Mutating a nanobody against a Streptomyces carrier domain-containing protein

The starting design is a nanobody that sits on a mostly helical face of its target, a carrier domain-containing protein from Streptomyces. All structures and binding effects described here are predictions, and nothing has been measured.

Target sequence: MTDHHTAPPEPTAPGRVRAVVTEEWSGALGLPRSPQLRGDEDFFEIGGNSMQAIVMLDRIGARLAVEPSVEALYLDGTLDALVEHCEDVVREEHRAGHVTGGRDTGPR

Starting nanobody: QLQLVESGGGLVQAGGSMRLSCAASGSIGLRNMGWHRQAPGKQRELVAAILGEVGAADDSVKGRFTISRDNTKNTVYLQMNSLKVEDTAVYYCARFDGRGRDYHYWGQGTQVTVSS

Backbone model:
Amino acid sequence: MTDHHTAPPEPTAPGRVRAVVTEEWSGALGLPRSPQLRGDEDFFEIGGNSMQAIVMLDRIGARLAVEPSVEALYLDGTLDALVEHCEDVVREEHRAGHVTGGRDTGPR
Amino acid sequence: QLQLVESGGGLVQAGGSMRLSCAASGSIGLRNMGWHRQAPGKQRELVAAILGEVGAADDSVKGRFTISRDNTKNTVYLQMNSLKVEDTAVYYCARFDGRGRDYHYWGQGTQVTVSS
């Protein structure tokens, strides 16, 4: 058998996006002591406002090197949805990164 | 580099209105902009922000201040209505960069003075 299993290359560590988003979410809402954040609570229903959301998304984007959509948060303001959105955006940025390396088209 | 120029400030009576403008040299610089103000003896505070096409104002000025963008003029505006003496401050526009500390390219600010 093989003993090298696997999954060495992670996609970016599972859970890192959630950790970043959760930290900024808590900071935006002033929730330093929540023992558990429920993933199904809506940012705006638990006291967040639109300006806090905009600042939070800008901070998340800087830490993850992507630009999350504000519209996505307004469509579904739950923590789980925001994490899923940010995971999608990060995945898409990795796929697009291959284009920056070169002259693409060389005339061939 | 991105450069920001605020304009539109001045003296206005309480109850009046005023529009501030922030012109930027490049459309990318307008995606994530904020208007801050700093009154004498107080810390600078964010009063309105826009990210992409979505703008919001702080609760203390909600309903009176509106941030907007005109992409054809590469300009972000702050419309201020029902002004109060407490709104007297220097107003700055700045670009976010996601770290809170790094609003590079602050403009010079424009003074708004509301007299009673």

Numbering runs sequentially along each chain, without an antibody scheme. CDR2 supplies much of the packing: its Leu51 lies against target Ile54 and Val70, its Val54 against target Val70 and Tyr74, and its Ala56 against target Ser50 and Met51. Binder Leu46 and Asp58 also rest on that methionine. In CDR1, Arg31 forms a salt bridge with target Glu67, and Asn32 hydrogen-bonds to target Asp58. In CDR3, Phe96 meets target Val55 and Asp58, and the Gly98 backbone hydrogen-bonds to the same aspartate.

Round 1 makes L30N, N32L and R101G, and predicted affinity increases. Binder position 32 trades its hydrogen bond for packing against target Ile54, Val55 and Asp58, a partly nonpolar helix surface that plausibly suits leucine. The new Asn30 and Gly101 only brush target Glu67 and Arg59, respectively, and binder Arg31 loses its salt bridge. No mutation can be credited alone, and all three enter the running best.

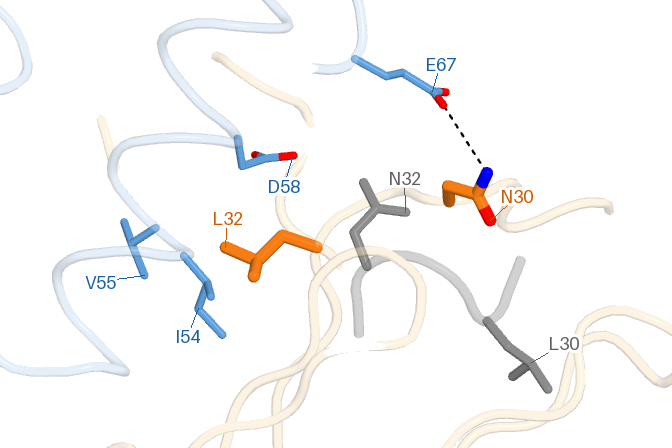
N32L and L30N beside target Ile54, Val55, Asp58 and Glu67, with old side chains gray, new ones orange and target residues blue. Dashes in these pictures mark polar contacts in a single prediction; only those that persist from model to model count as bonds in the text.

Round 2 tries N30H and G98N, which rank worse. The histidine settles against target Glu67, and the asparagine against target Arg59, where glycine had grazed target Asp58 and Ala62. Added contact does not ensure improvement, and both mutations are dropped.

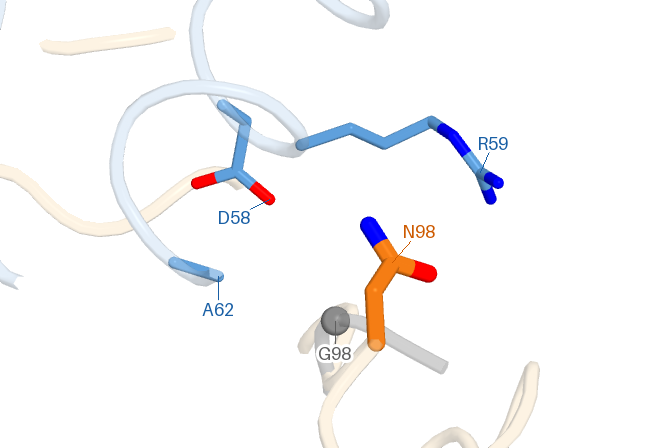
G98N near target Asp58, Arg59 and Ala62.

In round 3, L32A, L51Q and A56D leave predicted affinity about the same. Binder Ala32 gives up most of leucine's packing. Binder Gln51 still meets target Ile54 and Val70 and hydrogen-bonds to the target backbone at Pro68 and Val70, while the new aspartate bonds to the backbone of target Ser50. These polar gains may offset the lost packing. The running best is unchanged.

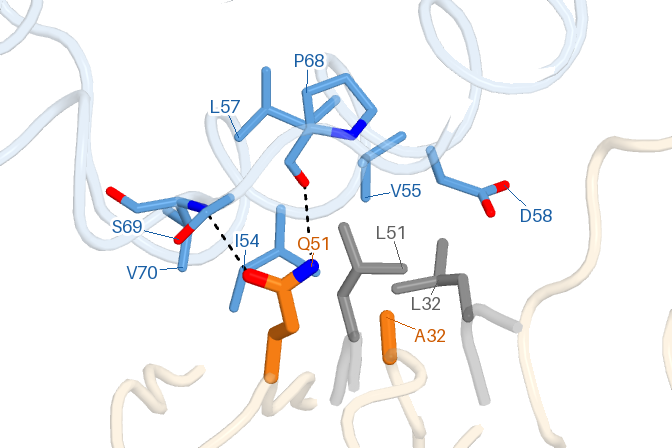
L51Q and L32A with target Ile54, Val55, Asp58, Pro68 and Val70.

Round 4 pairs I50Y with F96H and ranks about level with the running best. Binder position 50 hardly reaches target Ile54 with either side chain. The histidine loses phenylalanine's contact with target Arg59, while binder Asn30, Ala49 and Val54 gain packing, perhaps in compensation. Neither mutation is kept.

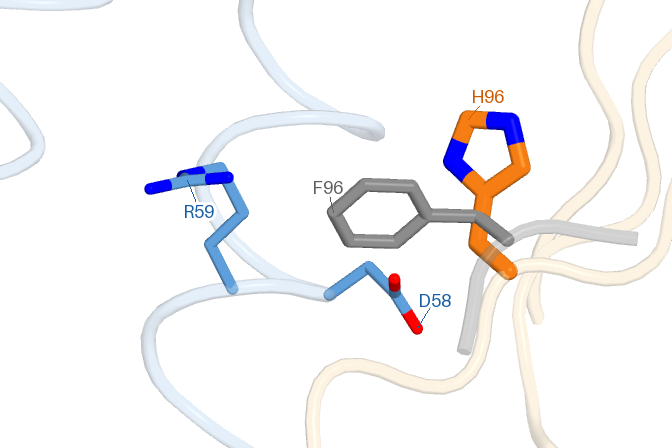
F96H beside target Asp58 and Arg59.

Round 5 introduces L32V, V54A and G101A, and predicted affinity is far lower. The complex cannot be modelled reliably, so there are no new contacts to read. Shortening two side chains that covered target Ile54, Val55, Val70 and Tyr74 may remove too much nonpolar contact.

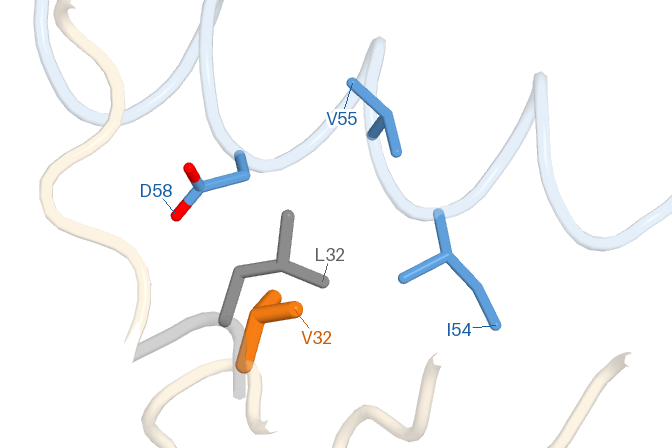
L32V with target Ile54, Val55 and Asp58.

With V54I, F96L and G98L, round 6 ranks worse. Binder Ile54 keeps valine's partners and adds target Glu71, putting a nonpolar group beside a charge. Packing against target Arg59 passes from binder position 96 to 98, and binder Leu32 loses target Val55. Any of these shifts could contribute.

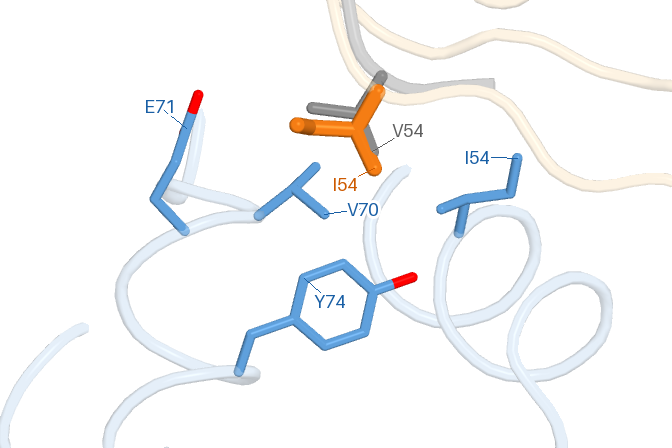
V54I among target Ile54, Val70, Glu71 and Tyr74.

Round 7 brings L32Y and G100W, and predicted affinity decreases. Tyrosine covers the same target residues as leucine, and tryptophan finds no lasting partner. The extra bulk reaches nothing new, and losing glycine may restrict the CDR3 backbone.

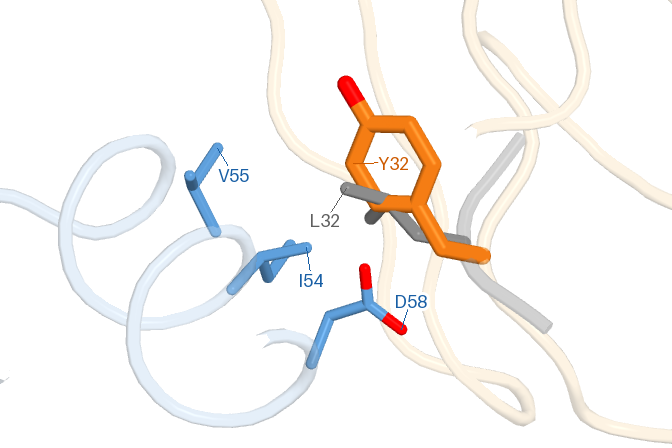
L32Y against target Ile54, Val55 and Asp58.

N30L and V54L, in round 8, rank far worse. Binder Leu30 only skims target Glu67 and Arg108, while binder Leu54 adds target Ile54 to valine's contacts. The contacts do not explain so large a drop, though leucine may fit less well than compact valine.

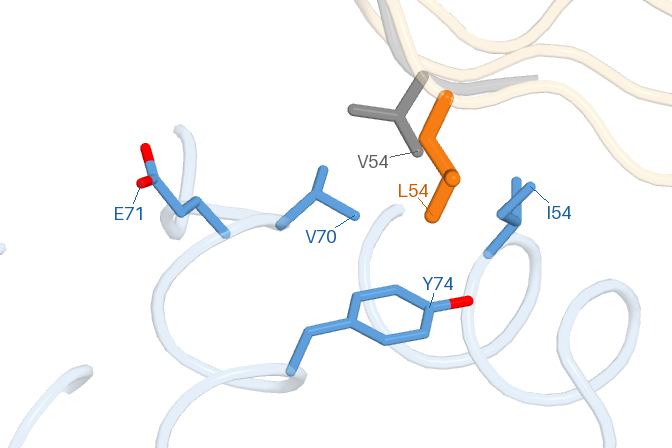
V54L beside target Ile54, Val70, Glu71 and Tyr74.

Round 9 combines N30R, L51W and A57W, and predicted affinity decreases sharply. No dependable binding arrangement emerges. Binder Leu51 had nestled among target Ile54, Leu57, Asp58 and Val70, where tryptophan may be too large.

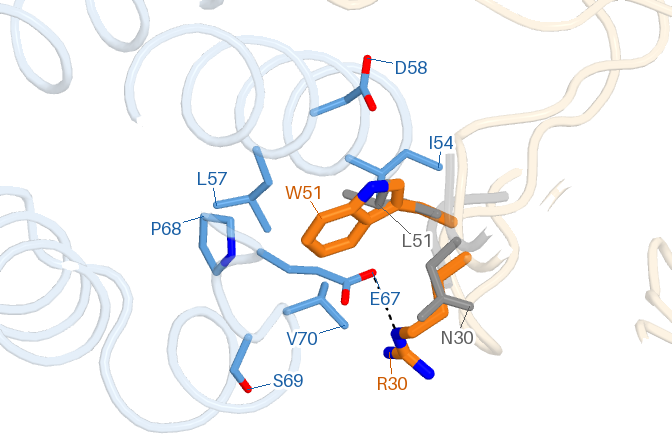
L51W and N30R with target Ile54, Leu57, Asp58, Glu67 and Val70.

Round 10 tests I50W with L51W and ranks far worse. Again the nanobody cannot be placed with confidence. The shared L51W strengthens the suspicion of crowding, although it is never tested alone.

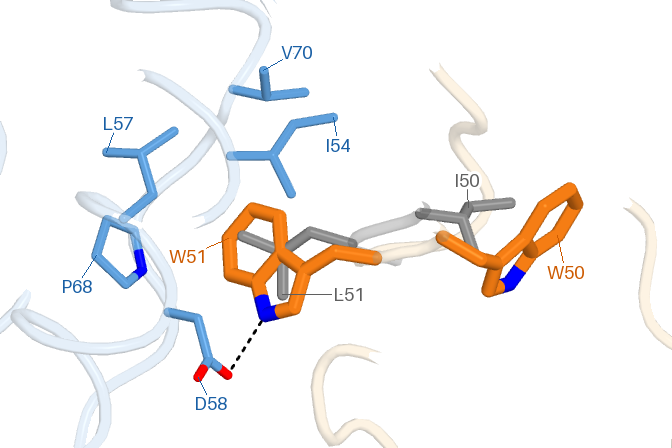
L51W and I50W near target Ile54, Leu57, Asp58 and Val70.

For round 11, N30Y, R31H and V54Q give lower predicted affinity. The glutamine hydrogen-bonds to target Glu71 but loses target Tyr74, suggesting that a polar bond is a poor substitute for packing against that ring. Binder Tyr30 remains peripheral, and binder His31 loses arginine's light touch on target Asp58.

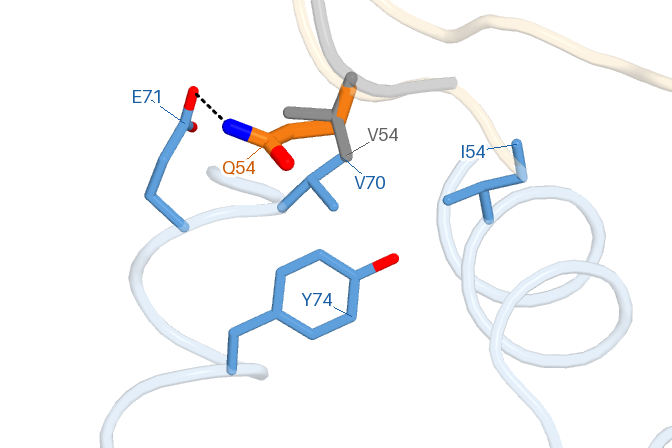
V54Q with target Val70, Glu71 and Tyr74.

Round 12 makes N30G, R31K and A57I, and the design ranks worse. Both CDR1 positions lose their faint contacts, which may matter, and the isoleucine only grazes target Ser50 and Met51. Binder Ala56 gains target Ile54, while binder Asp58 loses its packing against target Met51. The running best still dates from round 1.

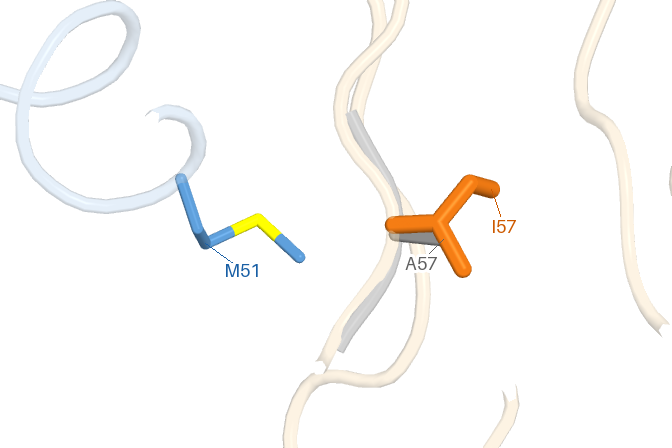
A57I beside target Met51.

Round 13 tries A57Y and H104A, and predicted affinity is higher. Binder Tyr57 scarcely meets target Met51, like the alanine before it, and binder position 104 has no stable contact either way. Binder Ala56 and Asp58 change contacts just as in round 12, so the interface offers no clear explanation. Both mutations join the running best.

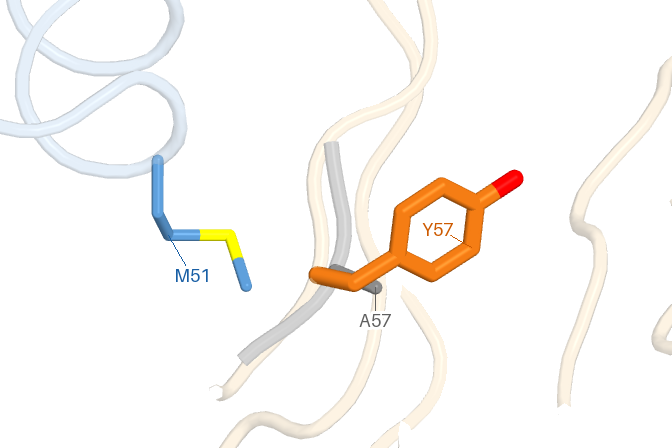
A57Y beside target Met51.

In round 14, I50E, F96M and R99K rank worse. All three positions stay marginal, with the light contact of binder position 99 moving from target Ala62 to Arg59. A glutamate near nonpolar target Ile54, or a lysine near that arginine, could be unfavorable. None is kept.

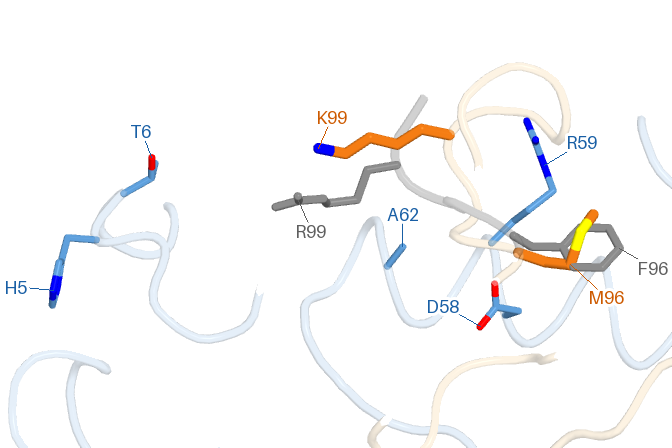
R99K and F96M near target Asp58, Arg59 and Ala62.

Round 15 introduces F96A, R99L and Y103F, and predicted affinity increases. Binder Ala96 only brushes target Asp58, as phenylalanine did in the running best, and the other two new residues make no persistent contact. However, binder Asp102 gains a salt bridge with target Arg59, so the mutations may act indirectly by repositioning CDR3. All three are carried forward.

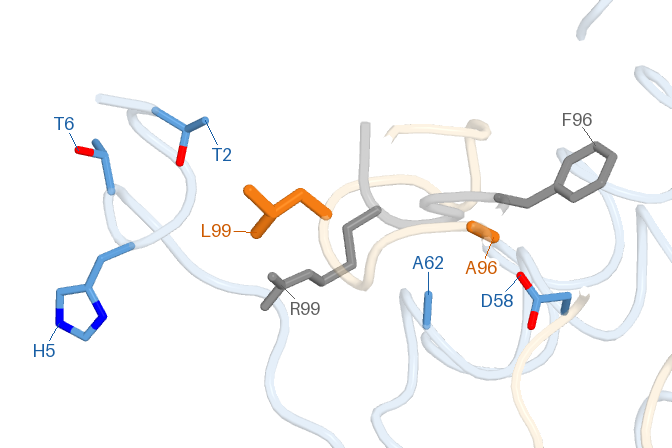
R99L and F96A with target His5, Thr6, Asp58 and Ala62.

Round 16 makes N30R, G98L and G101R, with predicted affinity essentially unchanged. Binder Arg30 forms a salt bridge with target Glu67, but asparagine already hydrogen-bonds there in the running best, so the exchange may be even. Binder Arg101 adds a backbone hydrogen bond to target Arg59, and binder position 98 still only skims target Ala62. The running best stands.

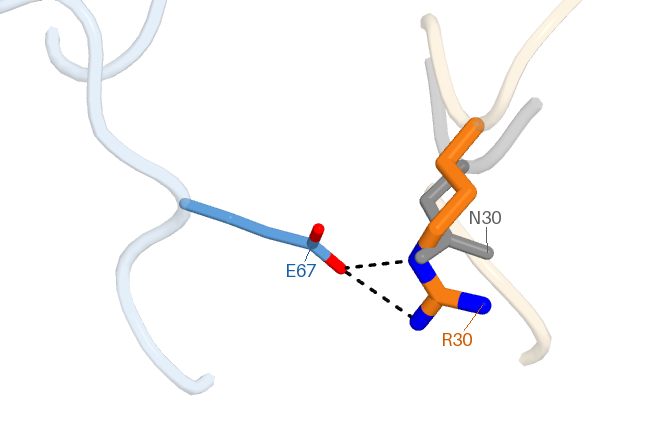
N30R beside target Glu67.

The best design overall comes from round 15. It carries L30N, N32L, A57Y, F96A, R99L, R101G, Y103F and H104A, ranks far better than the start, and has a confidently predicted interface.

Final nanobody: QLQLVESGGGLVQAGGSMRLSCAASGSIGNRLMGWHRQAPGKQRELVAAILGEVGAYDDSVKGRFTISRDNTKNTVYLQMNSLKVEDTAVYYCARADGLGGDFAYWGQGTQVTVSS

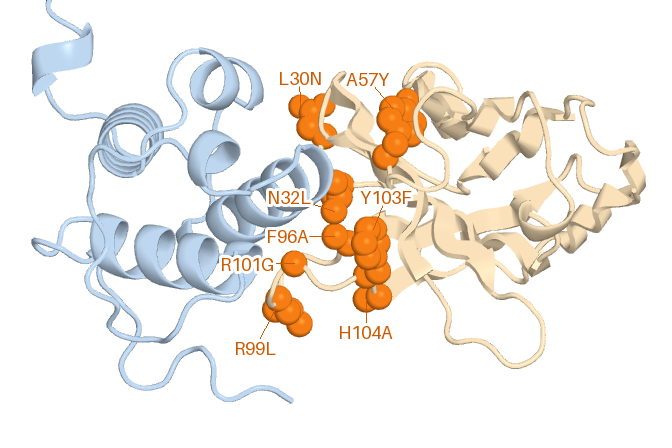
The final complex, with the target pale blue, the binder pale orange and side chains that differ from the start as orange spheres.

The predictions favor a core of modestly sized nonpolar side chains: binder Leu32 against target Ile54 and Val55, binder Leu51 among target Ile54, Leu57 and Val70, and binder Val54 against target Val70 and Tyr74. Binder Leu46 and Ala56 cover target Met51. Around this core they favor polar partners for the target's charges, with binder Asn30 meeting target Glu67, binder Arg31 meeting target Asp58, and binder Asp102 and the Gly100 backbone meeting target Arg59.

On the binder, the predictions argue against tryptophan at position 51, though glutamine is tolerated in one combination, and against replacing Val54, since every design that does so ranks worse. An aromatic ring at position 32 shows no benefit. Because the mutations always come in groups, each of these preferences remains an inference.